# Substitutions in a minibinder against a DUF4242 domain

The binder covered one helix of the target and the exposed edge of the neighbouring β-sheet. The target was a DUF4242 domain-containing protein from a Chloroflexota bacterium.

Target sequence: MLGDTTPGFSTGLSTLPDSLARRSAHNGRSVSLFIVDRIIPGLTVQQLGIAQHAMVESARRLGGNGARIRYIRSTLIPAQSRCLCLFEADHRNLVRTVNETAQFPFSRIDEALELATPLTVTAT

Starting binder, 66 residues: ERMKRKGSSKDYDEFLKKFAKLLEKFAKKNGIPLDVEEYLKKLEKTGIEATFEISPDVLTIDFREI

All structures were computed, and each change in binding reflects a model's assessment of the predicted interface, not a measurement.

The binder's second helix lay along target V45 to R60, its second strand paired with target I72 to L76, and its first helix reached target L76 and P78. Each trial modified the template, meaning the best design so far. Residues belong to the binder unless marked as the target's.

1. I48→L changed a loop residue that rested against target V56 and R60. Computed binding went up, and the variant became the template. Leucine kept only the contact with target V56. Its different branching may have suited that hydrophobic spot, although the contacts alone did not explain the gain.

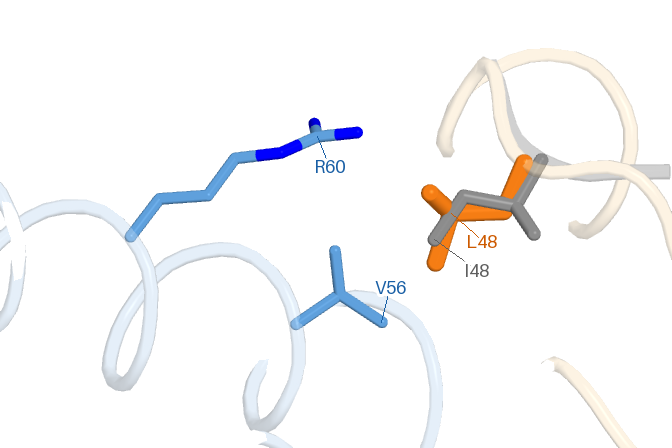
I48→L beside target V56 and R60, with the old side chain gray, the new one orange and target residues blue. Throughout, dashed lines are the polar contacts of just the one model drawn; the description keeps to bonds found in a majority of the models.

2. L43→T + I61→Y altered a helix residue that grazed target Q52 and a strand residue whose backbone hydrogen-bonded to target S74. The pair was predicted to be severely damaging and was dropped. The binder could not be placed reliably. Tyrosine may have crowded the strand pairing, or threonine may have weakened the helix.

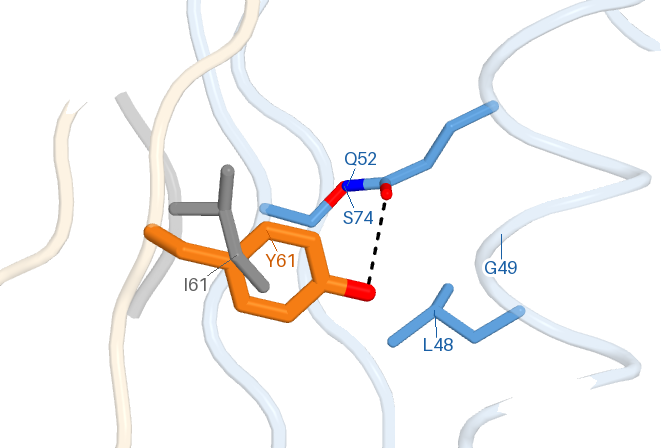
I61→Y near target L48, G49, Q52 and S74.

3. N30→H + L43→Y replaced an asparagine lying against target P78 and the leucine near target Q52. By the model, this variant was far less likely to bind. No dependable arrangement emerged. Both trials that removed L43 fared badly, hinting that leucine fitted there, but neither isolated it.

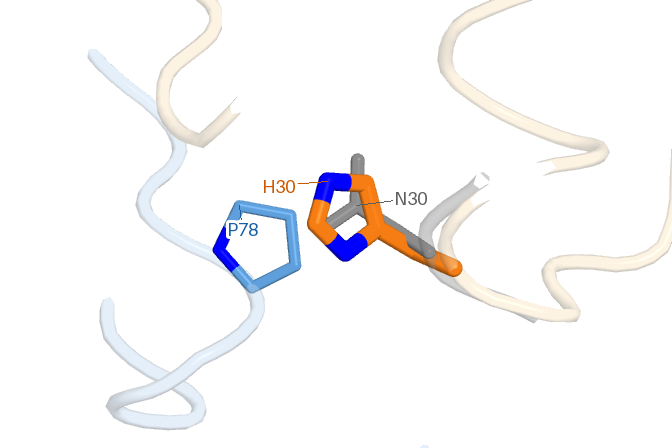
N30→H beside target P78, with the variant laid onto the template's pose.

4. L48→K + L59→M involved the loop contact with target V56 and a backbone partner of target L76. Computed binding went down. Lysine still reached target V56, while methionine kept the backbone bond and added target V45. A charge beside a hydrophobic patch may have cost more than the extra packing returned.

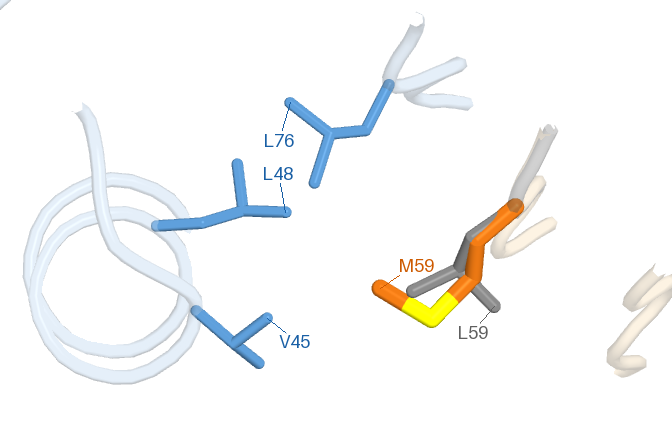
L59→M near target V45, L48 and L76, with the old binder laid onto the new pose.

5. Y39→I + K42→L changed the second helix, where Y39 touched target V45 and G49 and hydrogen-bonded to target Q52, and K42 lay against target G49 and I50. The result was a much poorer predicted binder. Leucine preserved the lysine's contacts, but isoleucine reached only target V45, and E38 left target Q46. Losing tyrosine's reach and hydroxyl seemed the likelier cause.

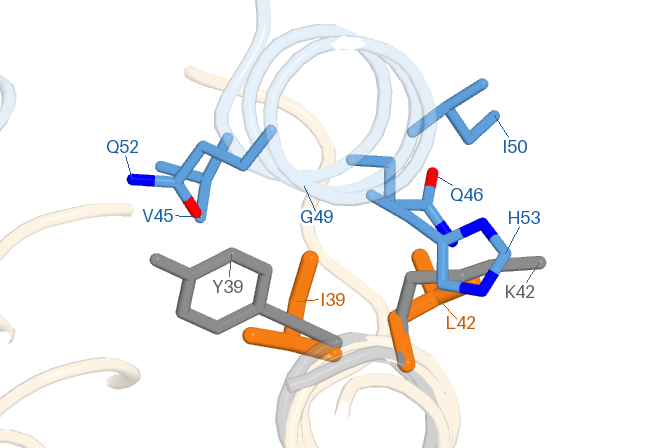
Y39→I and K42→L with target V45, Q46, G49, I50, Q52 and H53.

6. I61→L + D62→S replaced the backbone partner of target S74 and an aspartate salt-bridged to target R73. This was predicted to be damaging. The backbone bond survived, but serine only brushed target I72 and R73. F63 and R64 lost their packing against target I72, as did F26 against target L76, suggesting a looser fit along the sheet.

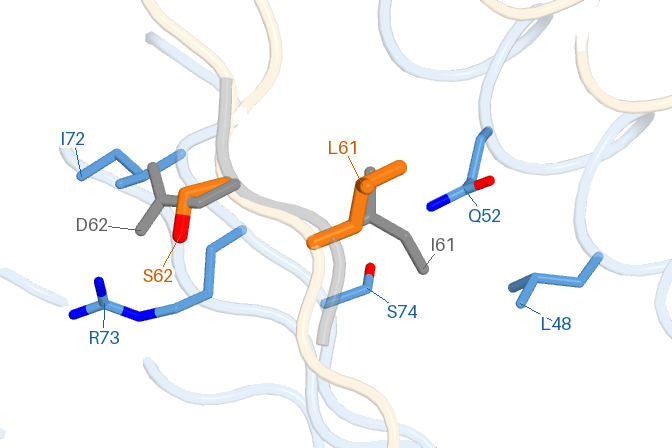
I61→L and D62→S with target L48, Q52, I72, R73 and S74.

7. K45→N + D62→E affected the residues contacting target H53 and R73, respectively. The pair was predicted to be tolerated, and the template stayed as it was. Glutamate kept the salt bridge, while asparagine scarcely reached target H53. New packing of L43 against target Q52 may have offset packing lost at target I72.

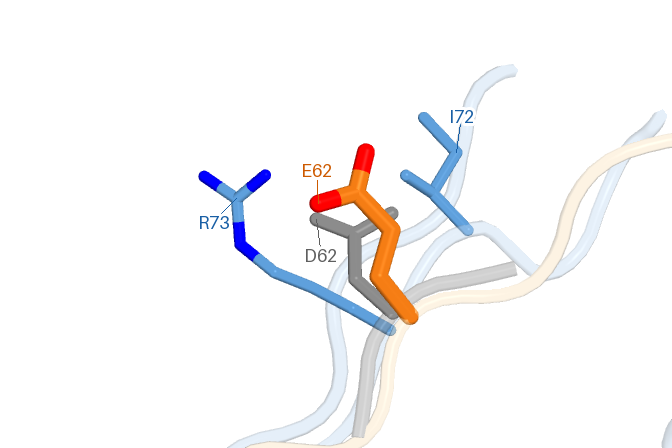
D62→E beside target I72 and R73.

8. R64→T + E65→Q removed two charges. R64 had lain against target I72 and formed a salt bridge with target E114, though close to the like-charged target R73, while E65 had skimmed target R70. The substitutions were expected to reduce affinity. Both new residues made only glancing contact, and T60 came away from target R73. Arginine's contacts probably outweighed its repulsion.

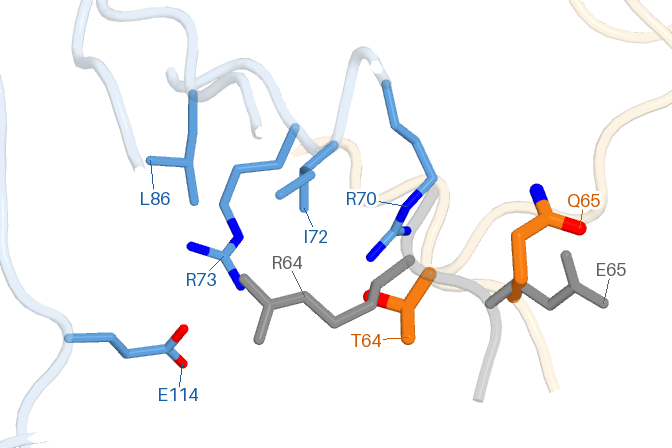
R64→T and E65→Q among target R70, I72, R73, L86 and E114.

9. G47→F + L48→M changed a loop glycine with no lasting target contact and the leucine on target V56. Computed binding fell. Phenylalanine found no partner, methionine hardly met target V56, and T46 lost its backbone hydrogen bond to target R60. The turn may have needed glycine's flexibility, leucine's shape or both.

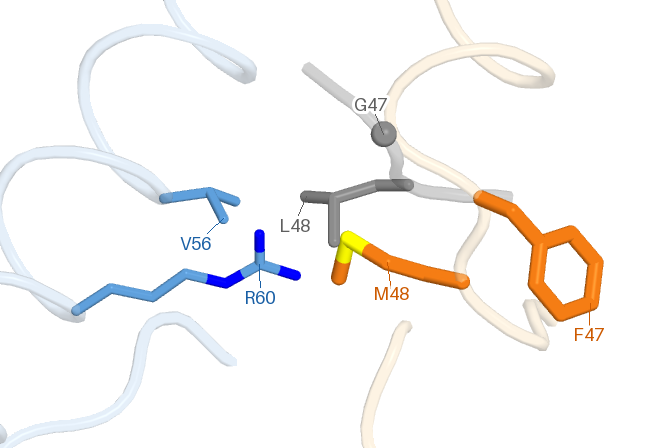
G47→F and L48→M near target V56 and R60.

10. R64→V replaced only the arginine that contacted target I72 and E114. The variant was a poorer predicted binder. Valine made no stable contact, and packing was lost between T60 and target R73 and between F63 and target I72. As in trial 8, a short side chain apparently could not replace arginine's reach and charge.

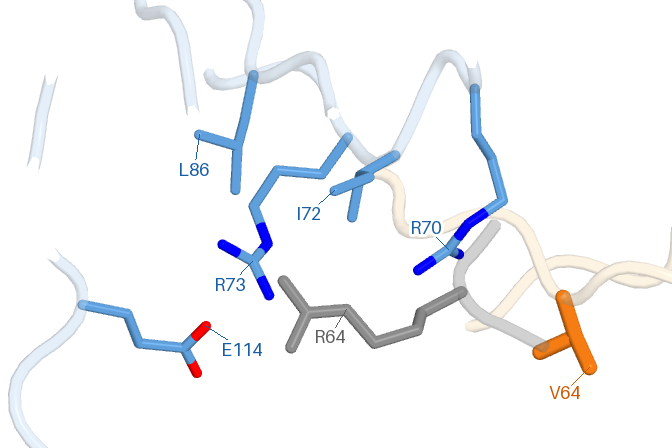
R64→V among target R70, I72, R73, L86 and E114.

11. K42→T + D62→T exchanged the lysine over target G49 and I50 and the aspartate paired with target R73. Computed binding rose sharply, and both substitutions entered the template. T42 sat against target G49, T62 lay against target R73 without a salt bridge, and L43 settled onto target Q52. R64 was no longer close to target R73, though it and F63 lost packing against target I72. A compact residue at 42 may have let the helices fit better, and threonine favors strands, but their shares could not be separated.

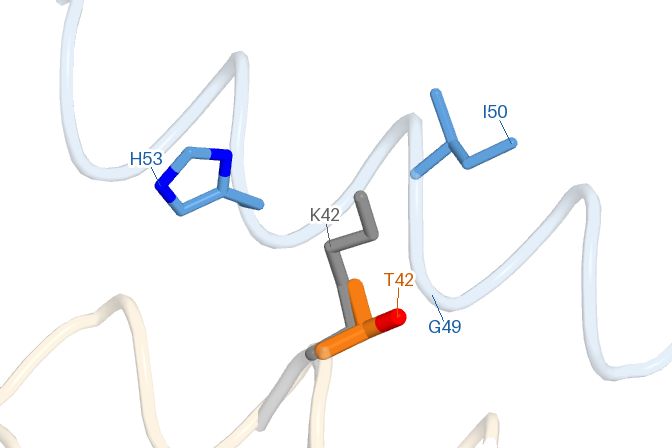
K42→T beside target G49, I50 and H53.

12. F19→H + I32→L changed a first-helix residue with no regular target contact and a loop residue touching target T44 and P78. The pair was predicted to be advantageous and was carried forward. Histidine stayed off the interface and leucine retained only target P78, so the contacts left the gain unexplained.

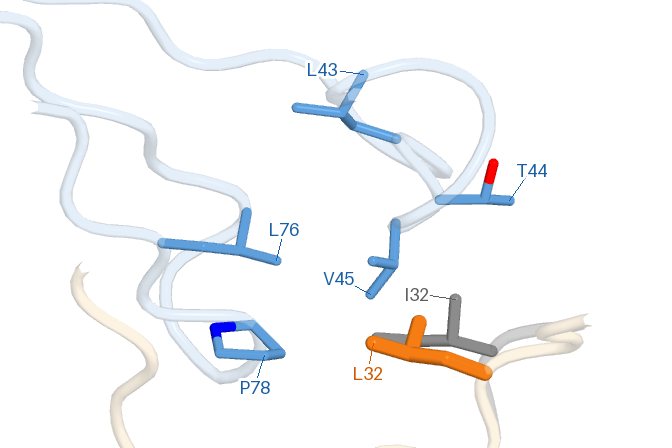
I32→L near target L43, T44, V45, L76 and P78.

13. Y39→I + F52→R replaced the tyrosine bonded to target Q52 and a first-strand residue outside the interface. The substitutions were expected to reduce affinity greatly. The model found no convincing placement. This echoed trial 5, although arginine at 52 might also have disturbed the binder's own fold.

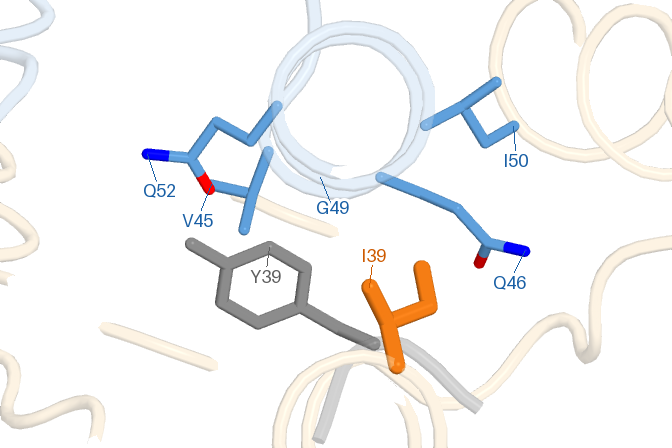
Y39→I with target V45, Q46, G49, I50 and Q52.

14. L16→Y + V58→A altered a residue with no persistent target contact and one lightly touching target T75 and L76. Computed binding was essentially unchanged, and the template was retained. Tyrosine gained no partner and alanine remained marginal, suggesting that neither position contributed much directly.

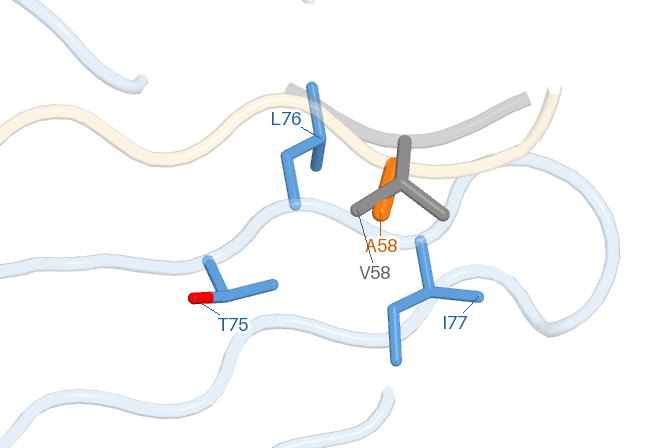
V58→A beside target T75, L76 and I77.

15. N30→Y enlarged the first-helix residue resting on target P78. The model made this variant less likely to bind. Tyrosine reached both target P78 and A79, but F26 lost target L76 and T60 lost target R73. The ring may have gained its local contact by unsettling the wider fit.

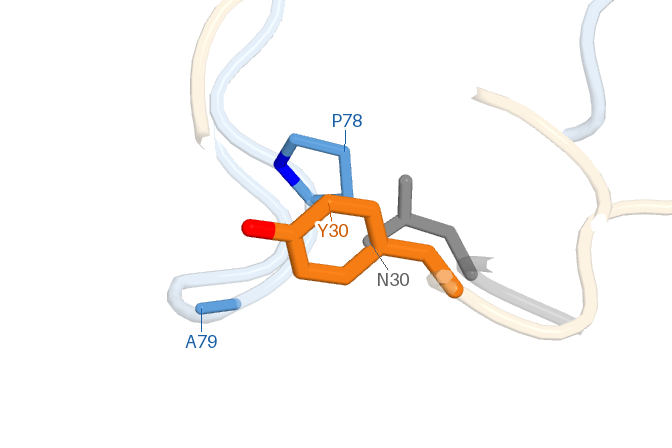
N30→Y beside target P78 and A79.

16. H19→F + L34→I restored phenylalanine at a position off the interface and changed a loop residue lying on target V45. The pair was predicted to be neutral and was not kept. The binder shifted, with I34 and L32 both meeting target V45 and F26 leaving target L76. The result hinted that I32→L mattered more in trial 12, though L34→I clouded the comparison.

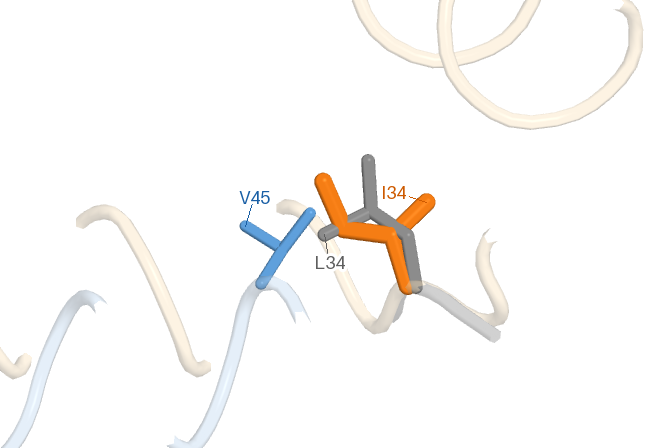
L34→I beside target V45, with the old binder laid onto the new pose.

17. F15→A + F52→E removed two aromatic rings, neither in sustained contact with the target. Computed binding went down. The new residues also stayed clear of the target, and F26 lost target L76. The rings may have supported the fold that held the interface in place.

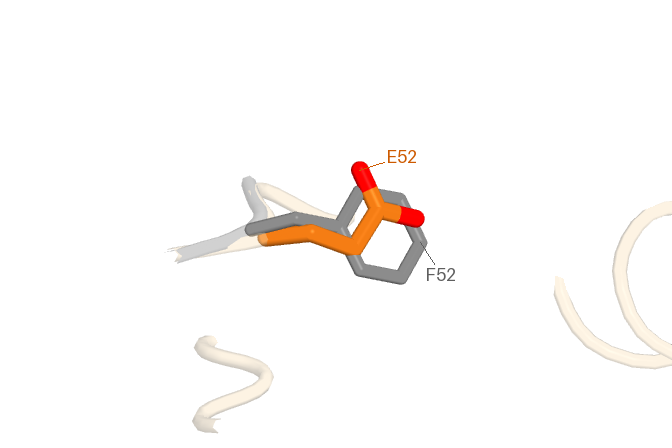
F52→E, with no target residue close enough to be drawn.

18. E38→K + L59→Y reversed a charge next to target Q46 and enlarged the backbone partner of target L76. The pair was predicted to be tolerated, leaving the template unchanged. Both contacts persisted, plausibly because neutral glutamine accepts either charge and backbone bonds can accommodate different side chains.

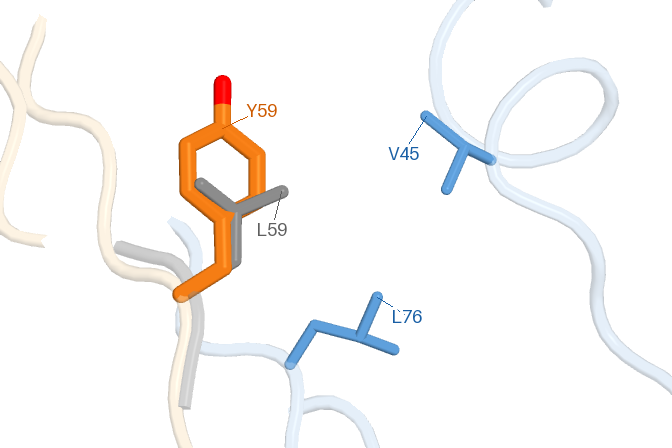
L59→Y near target V45 and L76.

The best design came from trial 12 and carried F19→H + I32→L + K42→T + I48→L + D62→T. It was a far better predicted binder than the start, with a confidently modelled interface.

Final sequence: ERMKRKGSSKDYDEFLKKHAKLLEKFAKKNGLPLDVEEYLKTLEKTGLEATFEISPDVLTITFREI

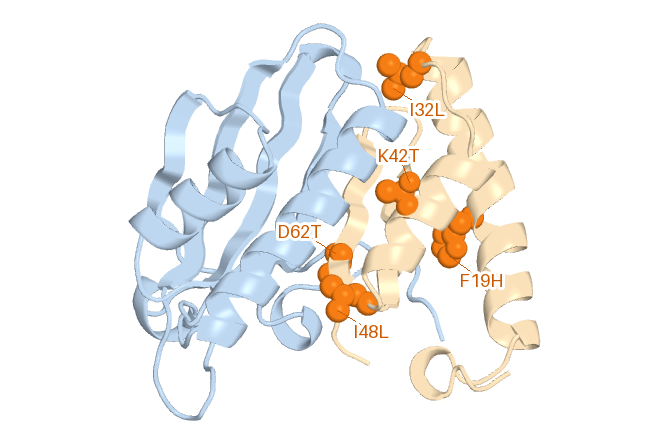
The final complex, with the target pale blue, the binder pale orange and side chains that differ from the start as orange spheres.

Against this target, the predictions favored a strand whose backbone at 59, 61 and 63 paired with target L76, S74 and I72, with T60 hydrogen-bonded to target T75. Position 62 did best with a side chain that packed against target R73, and needed no negative charge. Along the target helix, they favored tyrosine at 39 for target V45, G49 and Q52, a compact threonine at 42, and leucines at 43 and 48 for target Q52 and V56, with T46 covering target H53. Aliphatic residues at 32 and 34 suited target P78 and V45.

The predictions argued against tyrosine at 30 and, at least before trial 11, against shortening R64. On the weaker evidence of paired substitutions, they also disfavored replacing Y39, L43 or I61, putting bulk or charge into the loop at 47 and 48, and removing the aromatic rings at 15 and 52.